The starting design was a 78-residue minibinder, set against a retrotransposon gag domain-containing protein from Peronospora.

Target sequence: MGIHAVSVMLEALNRDVQHATIAKFIQNELDAEREKVALLHQQGSQQAELLREQGAQRFELLRQQQAAAGGSMHSRRPETLKIDIPKYRGVEEDSLLRWFVELDDAIRARRIDDGGMQVAFAQSNLAGRAKTWALGLKLHEPYAFGSLEVFKSRLRQTFELPRAEFRA

Starting design: SSEEKIVWALIVILMHILIILRQAQEELEERIQNYGISPEEREEAIEILEIFQKNRRILRRLLIKALIKLIELEEEEQ

Co-folded model of the target and the binder:
């Protein structure tokens, strides 16, 4: 459909129908984008799961080696296991999908089972514009992040969809 | 008003560009799916598809702002 056909089609409609038509076009673009983001996230999650399994095997081997070495017996939880992830700054150079994969891996490795603690951990790994946004939203909506999935959804909506032009 | 006409023209142009980008992206995806390409060529094509998607997101966000502005200008005339 060419630019002339778009103009002719819209100009034939009354004002309210014009607004609704443009809004529907926008919604269709958003739905198409969400479908592509979901597919990429699924592919990344499958790869991250494999990496987590390999990391868990290596960690268990190291733990067994430490016990066999005859040092002090390991009676503490492995809370010294430090899996750090890069902080998400909310800039275009940061891959949100890759960050979600790394975040999930860190949460699993640290054995964070409580949903509230998962959200707090995720927020502690935000920086820059993303950190300021999360703090501001929580101050206005104290229960804005009821789960890790809601947190991820709100972050996608803010930094991949409507507000990228406000980076500066 | 002249402001309304300018914003209207912008909306039409943005919709047209988005239609073109959508069609180009779909054609590239179809060709990748239907023809054997090397793993290296596939990686390059994925990077190009990501650029298309990023540009469509930017233009969609501009279109939202333009629509809001159009509605505001129309309300000011009433």

The binder laid two helices along the target's helical N-terminal stretch. On its first helix, W8, I11, V12, M15, L18 and I19 covered a largely hydrophobic strip including target I3, V6, L10, I22 and F25. On its second, L63, I64 and L67 gathered around target I22 and I26. Binder arginines paired with target E29 and E33, binder E29 with target K36, and binder E74 with target R15.

Nothing here was measured: the structures were computed, and every statement about binding was inferred from them.

## Trial 1

The first edits to the binder were R22E, K54L and I71L. R22 had formed a salt bridge with target E29, I71 had rested on target H19, and K54 had no stable contact. The variant underperformed badly in silico and could not be placed reliably on the target. Facing target E29 with another negative charge was a plausible cause, though the edits were not separated.

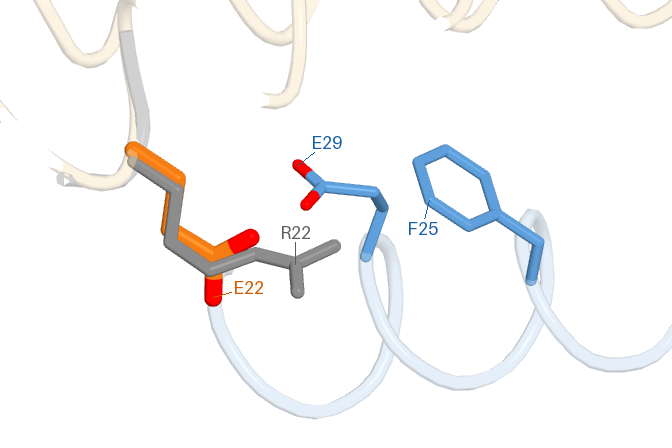
R22E overlaid on the starting pose near target F25 and E29, with the old side chain gray, the new one orange and target residues blue. In every panel, a dashed line is a polar contact in that particular model; the text goes by what most predictions agree on, which may be fewer bonds.

## Trial 2

Next came I19L, R60E and I71T. I19 had touched target F25, and I71 target H19. R60 had lain across target I26, E29 and L30 while pairing with target E33. The predicted effect was strongly negative, and no trustworthy complex emerged. A glutamate at position 60 would probably be repelled by the acids that arginine had complemented.

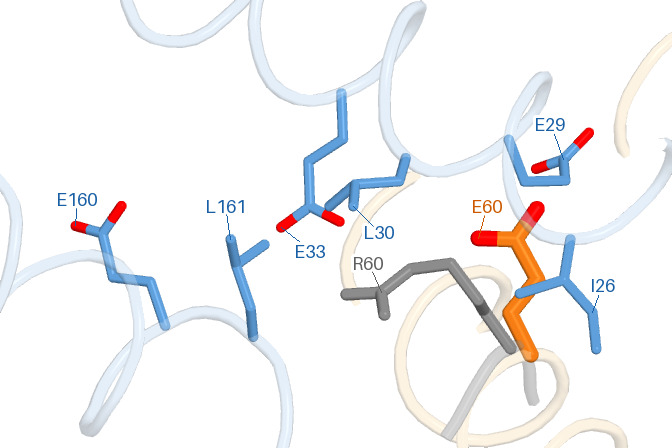
R60E overlaid on the starting pose, with target I26, E29, L30 and E33.

## Trial 3

I11E, E29R and I71V altered residues that had, respectively, packed against target I22, paired with target K36 and touched target H19. Together they were predicted to be severely damaging, leaving the binding mode unresolved. Burying an acid against isoleucine and bringing arginine up to lysine could each have been costly.

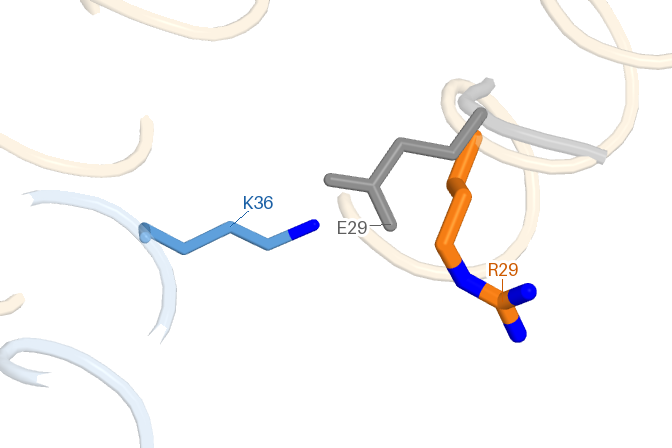
E29R overlaid on the starting pose beside target K36.

## Trial 4

This trial combined L18E, K65R and E74D. L18 had contacted target F25 and E29, while K65 had no regular partner. E74 had a salt bridge to target R15 and a hydrogen bond to target H19. The set was computed to be highly unfavorable, with no dependable pose. L18E likely put charge against an aromatic ring and near another acid, and the shorter D74 may have lacked reach.

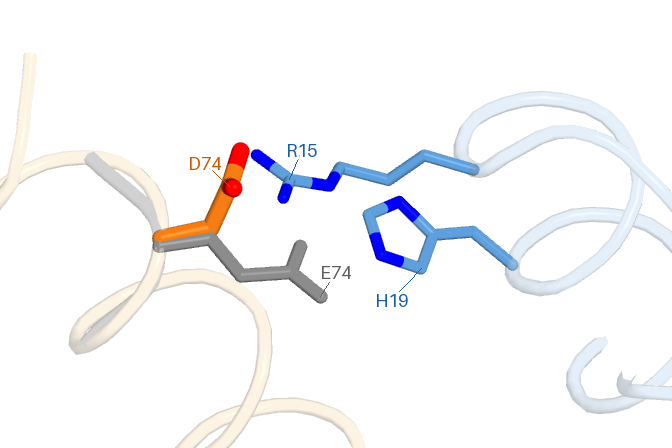
E74D overlaid on the starting pose, with target R15 and H19.

## Trial 5

I19K and E74Y replaced the isoleucine on target F25 and the glutamate engaging target R15 and H19. The pair was predicted to be strongly deleterious, and the binder's placement became uncertain. Lysine's charge probably suited the hydrophobic strip poorly, and tyrosine may have been too bulky at 74.

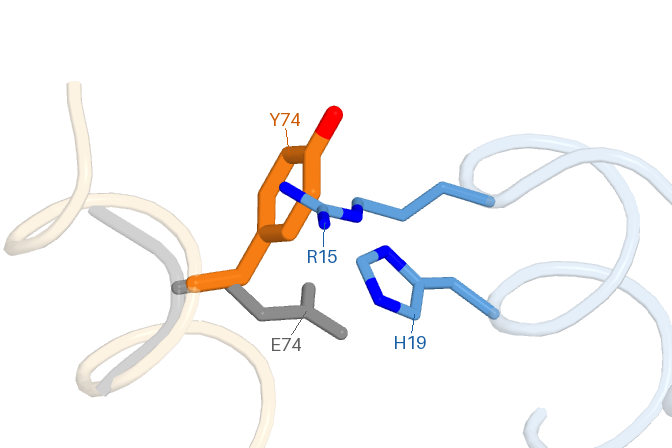
E74Y overlaid on the starting pose, with target R15 and H19.

## Trial 6

The edits were E26Q, at a position with no lasting target contact, and Q53M, where glutamine had leaned on target E33. This variant outperformed the starting design in silico and became the current lead. The pose shifted, and M53 lay against target K36, V37 and L40, while Q26 remained unengaged. Methionine's flexible, nonpolar chain seemed to extend the hydrophobic interface, although E26Q could also have contributed.

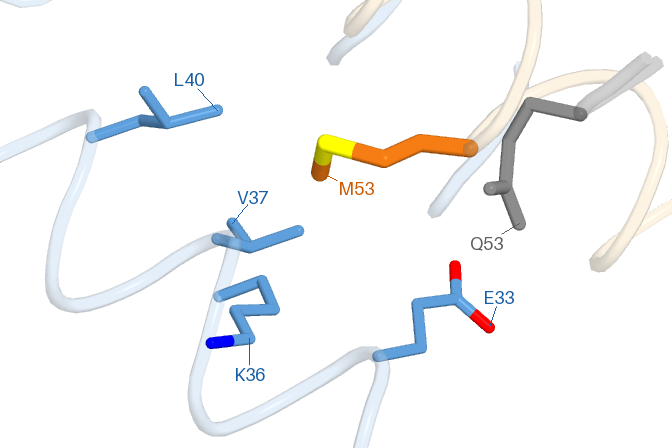
Q53M with target E33, K36, V37 and L40.

## Trial 7

L18I, R56E and L67F came together. L18 had touched target F25 and E29, R56 had paired with that same E29, and L67 had nestled among target H19, I22 and A23. The variant fell far below the current lead in silico, without a credible pose. Charge repulsion at 56 was one likely reason, and crowding by the larger F67 another.

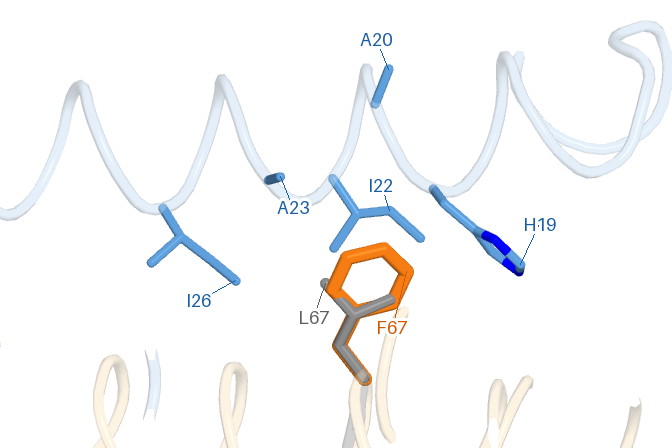
L67F overlaid on the lead's pose, with target H19, A20, I22, A23 and I26.

## Trial 8

R56I replaced a salt-bridge partner of target E29, and I68Q changed a residue with no stable contact. The predicted effect was negative. I56 only grazed target E29, and Q68 found no partner. In a shifted pose, binder R22, Q25 and E29 picked up target A32, K36 and L39, respectively, while binder L18 lost target E29. The new packing apparently could not make up for the missing charge pair.

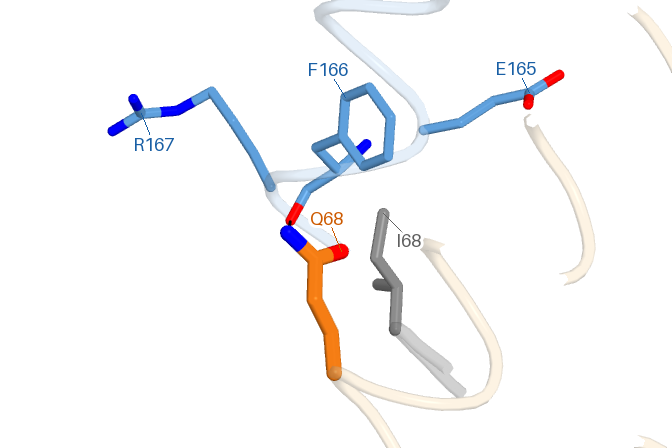
I68Q with target E165, F166 and R167.

## Trial 9

Then came I19L, L49N and R56Y. I19 had sat on target F25, R56 had bridged to target E29, and L49 had no consistent contact. These were predicted to be very damaging, and no reliable arrangement was found. Losing the positive charge at 56 again fitted the result, though the other edits could not be excluded.

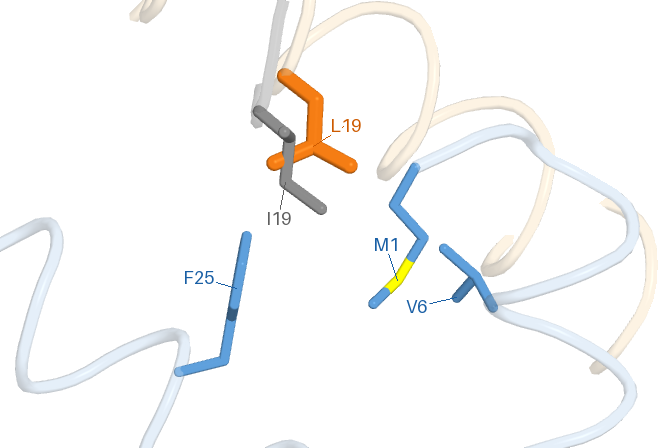
I19L overlaid on the lead's pose, with target M1, V6 and F25.

## Trial 10

This trial made W8F, E50L and E74Q. W8 had covered target L10, E11 and Q18, hydrogen bonding to that E11. E50 had no steady partner, and E74 still held target R15 and H19. The combination was predicted to be beneficial and was carried forward as the current lead.

With the pose shifted, F8 packed on target L10 and E11, and L50 brushed target L40. Q74 gave up the salt bridge but kept its packing on target R15 and its hydrogen bond to target H19. Glutamine matches glutamate in length, so reach and hydrogen bonding may have mattered more there than charge. The contacts did not clearly explain the gain.

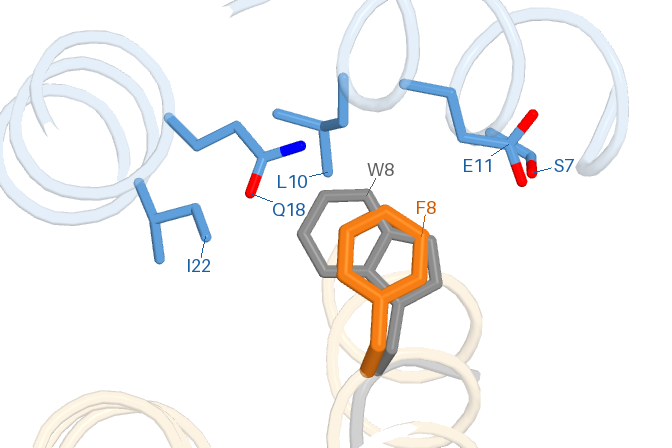
W8F with target S7, L10, E11, Q18 and I22.

## Trial 11

The next edits were I11Y, I13W and Q78E. I11 had packed against target I22 and I13 against target I3, while the terminal Q78 had skimmed target R15. The result was computed to be very unfavorable, with no well-defined complex. The large rings may not have fitted where isoleucines had sat.

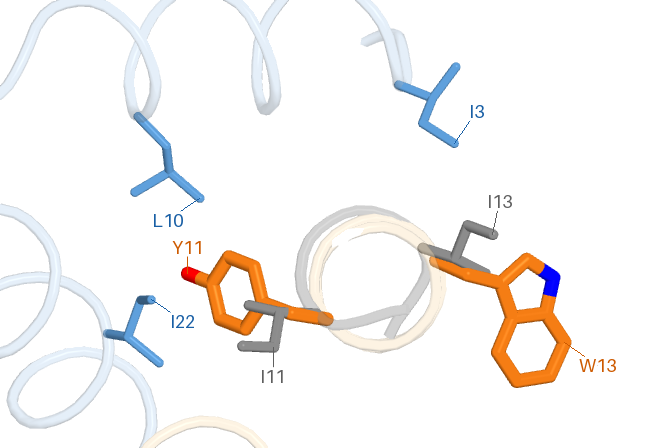
I11Y and I13W overlaid on the lead's pose, with target I3, L10 and I22.

## Trial 12

H16Y, I19M and L70Y followed. H16 had rested on target G2 and I3, hydrogen bonding to the backbone of target M1 and I3. I19 had touched target F25, and L70 had only just reached target H19. Predicted to be advantageous, these edits produced a new current lead.

Y16 kept the packing without the backbone bonds, and M19 reached target V6 as well as F25. Y70 lay against target Q18 and H19 and hydrogen bonded to that Q18. Unbranched methionine and a ring tipped with a hydroxyl plausibly covered more surface, together outweighing the lost bonds and a lost salt bridge between binder E4 and target R15.

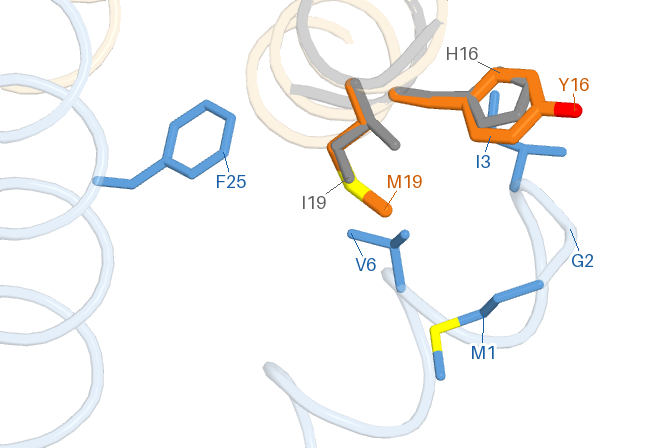
H16Y and I19M, with the old binder overlaid on the new pose, near target M1, G2, I3, V6 and F25.

## Trial 13

R31A, E43A and I51E all changed residues without a persistent target contact. They were predicted to be neutral, so the current lead stayed. The pose moved, letting binder P39, R42 and I46 meet target L51, Q47 and Q43, respectively. A43 made glancing contacts, A31 made none, and E51 approached the like-charged target E92. The extra packing may have been marginal, or offset by repulsion.

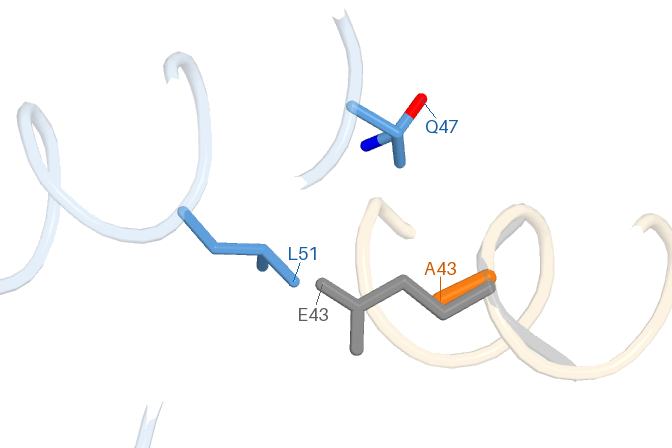
E43A, with the old binder overlaid on the new pose, near target Q47 and L51.

## Trial 14

E29D shortened the binder acid paired with target K36, while Q33H and K65Y changed unengaged positions. The set was predicted to be tolerated, with no gain, and was not kept. D29 preserved the salt bridge, and H33 and Y65 gained no firm contact. Charge seemed more important than length at binder position 29.

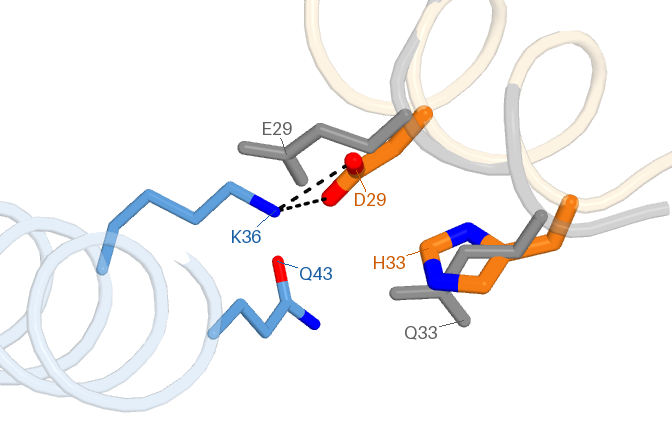
E29D and Q33H with target K36 and Q43.

## Trial 15

Here the edits were L50A, I64T and Q78D. L50 had no steady contact, I64 had packed on target I26, and Q78 had lightly touched target R15. In silico, the variant roughly matched the current lead, which remained. T64 scarcely reached target I26, A50 stayed unengaged, and D78 formed a salt bridge with target R15. A small loss and a small gain may have cancelled, or neither mattered much.

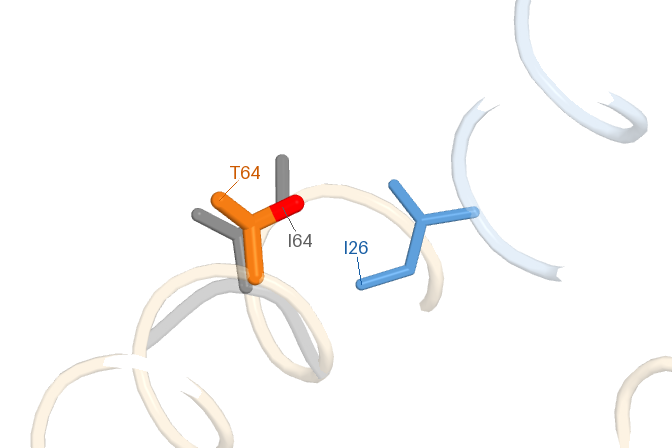
I64T, with the old binder overlaid on the new pose, beside target I26.

## Trial 16

I64T, at the contact with target I26, was now paired with I46L, at a position lacking a regular partner. The predicted effect was negligible, and the current lead was retained. The pose shifted, L46 made no lasting contact, and T64 again only brushed target I26. With no D78 to compensate, this suggested that full packing at 64 was dispensable.

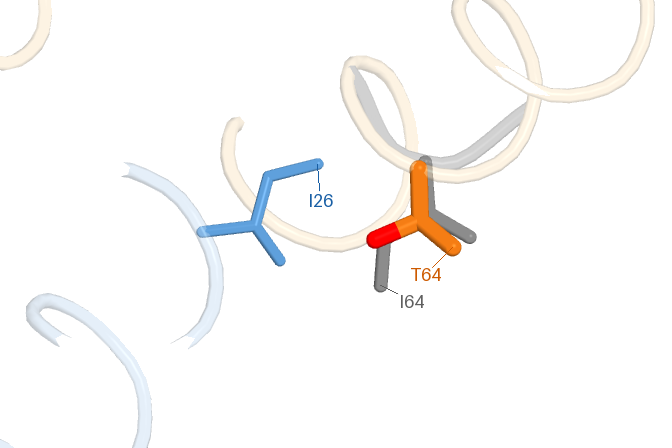
I64T beside target I26, with the old binder overlaid on the new pose.

## Trial 17

This trial brought F8V, M15E and R61V. F8 had packed on target L10 and E11, M15 had sat amid target V6, L10, I22 and F25, and R61 had no stable contact. The edits were predicted to be highly deleterious, and no convincing pose remained. Burying glutamate in that hydrophobic cluster was the likeliest cause, perhaps worsened by the smaller V8.

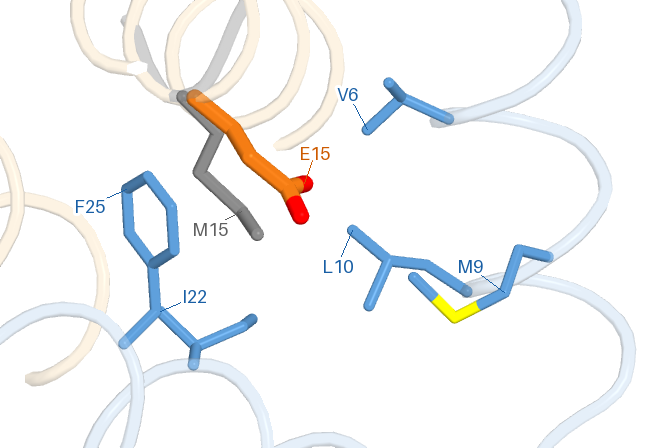
M15E overlaid on the lead's pose, with target V6, M9, L10, I22 and F25.

## Trial 18

R60K was combined with R61Q and I68Y. R60 had spanned target I26, E29 and L30 and paired with target E33, while R61 and I68 had no consistent partners. The variant underperformed the current lead in silico. K60 kept the salt bridge and the other packing but lost target I26, and Q61 and Y68 remained unengaged. Arginine's longer reach and flat guanidinium group may have supplied more than charge alone.

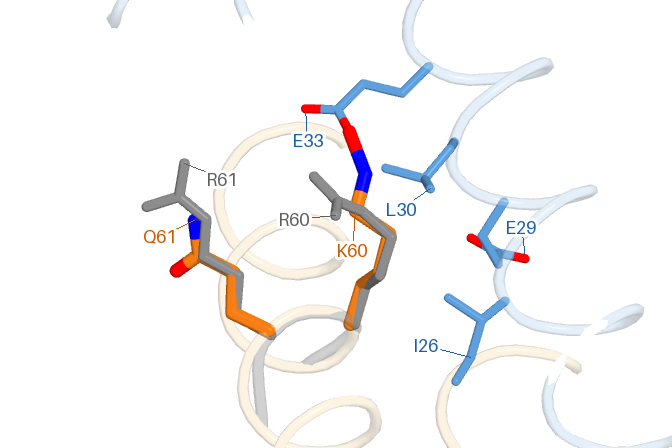
R60K and R61Q, with the old binder overlaid on the new pose, near target I26, E29, L30 and E33.

## What the target wants

The best design came from trial 12 and carried W8F, H16Y, I19M, E26Q, E50L, Q53M, L70Y and E74Q. It far outperformed the starting design in silico, with a confidently predicted interface.

Final design: SSEEKIVFALIVILMYILMILRQAQQELEERIQNYGISPEEREEAIEILLIFMKNRRILRRLLIKALIKYIELQEEEQ

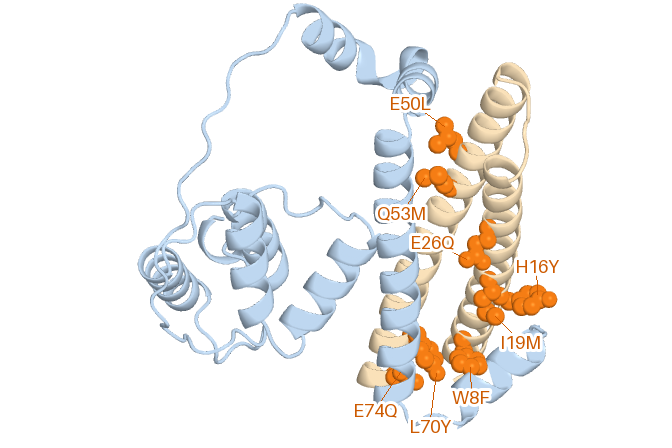
The whole final complex, with the target pale blue, the binder pale orange and side chains that differ from the start as orange spheres.

Because edits came in groups, the preferences at individual positions are inferences. The predictions favored a nonpolar face over target I3, V6, L10, I22, F25 and I26, built from binder F8, I11, V12, I13, M15, Y16, L18, M19, L63 and L67. Methionine at 53 extended it to target L40.

Around that face, they favored arginines at binder 22, 56, 57 and 60 for target E29 and E33, and an acid of either length at binder 29 for target K36. Near target R15, Q18 and H19, they favored hydrogen-bonding side chains with enough reach, such as binder Y70 and Q74, alongside I71.

The predictions argued against charges at binder 11, 15, 18 or 19, large rings at 11, 13 or 67, and reversed charges in the salt bridges with target E29, E33 and K36. Even lysine for arginine at 60 appeared costly, whereas position 64 accepted a smaller side chain.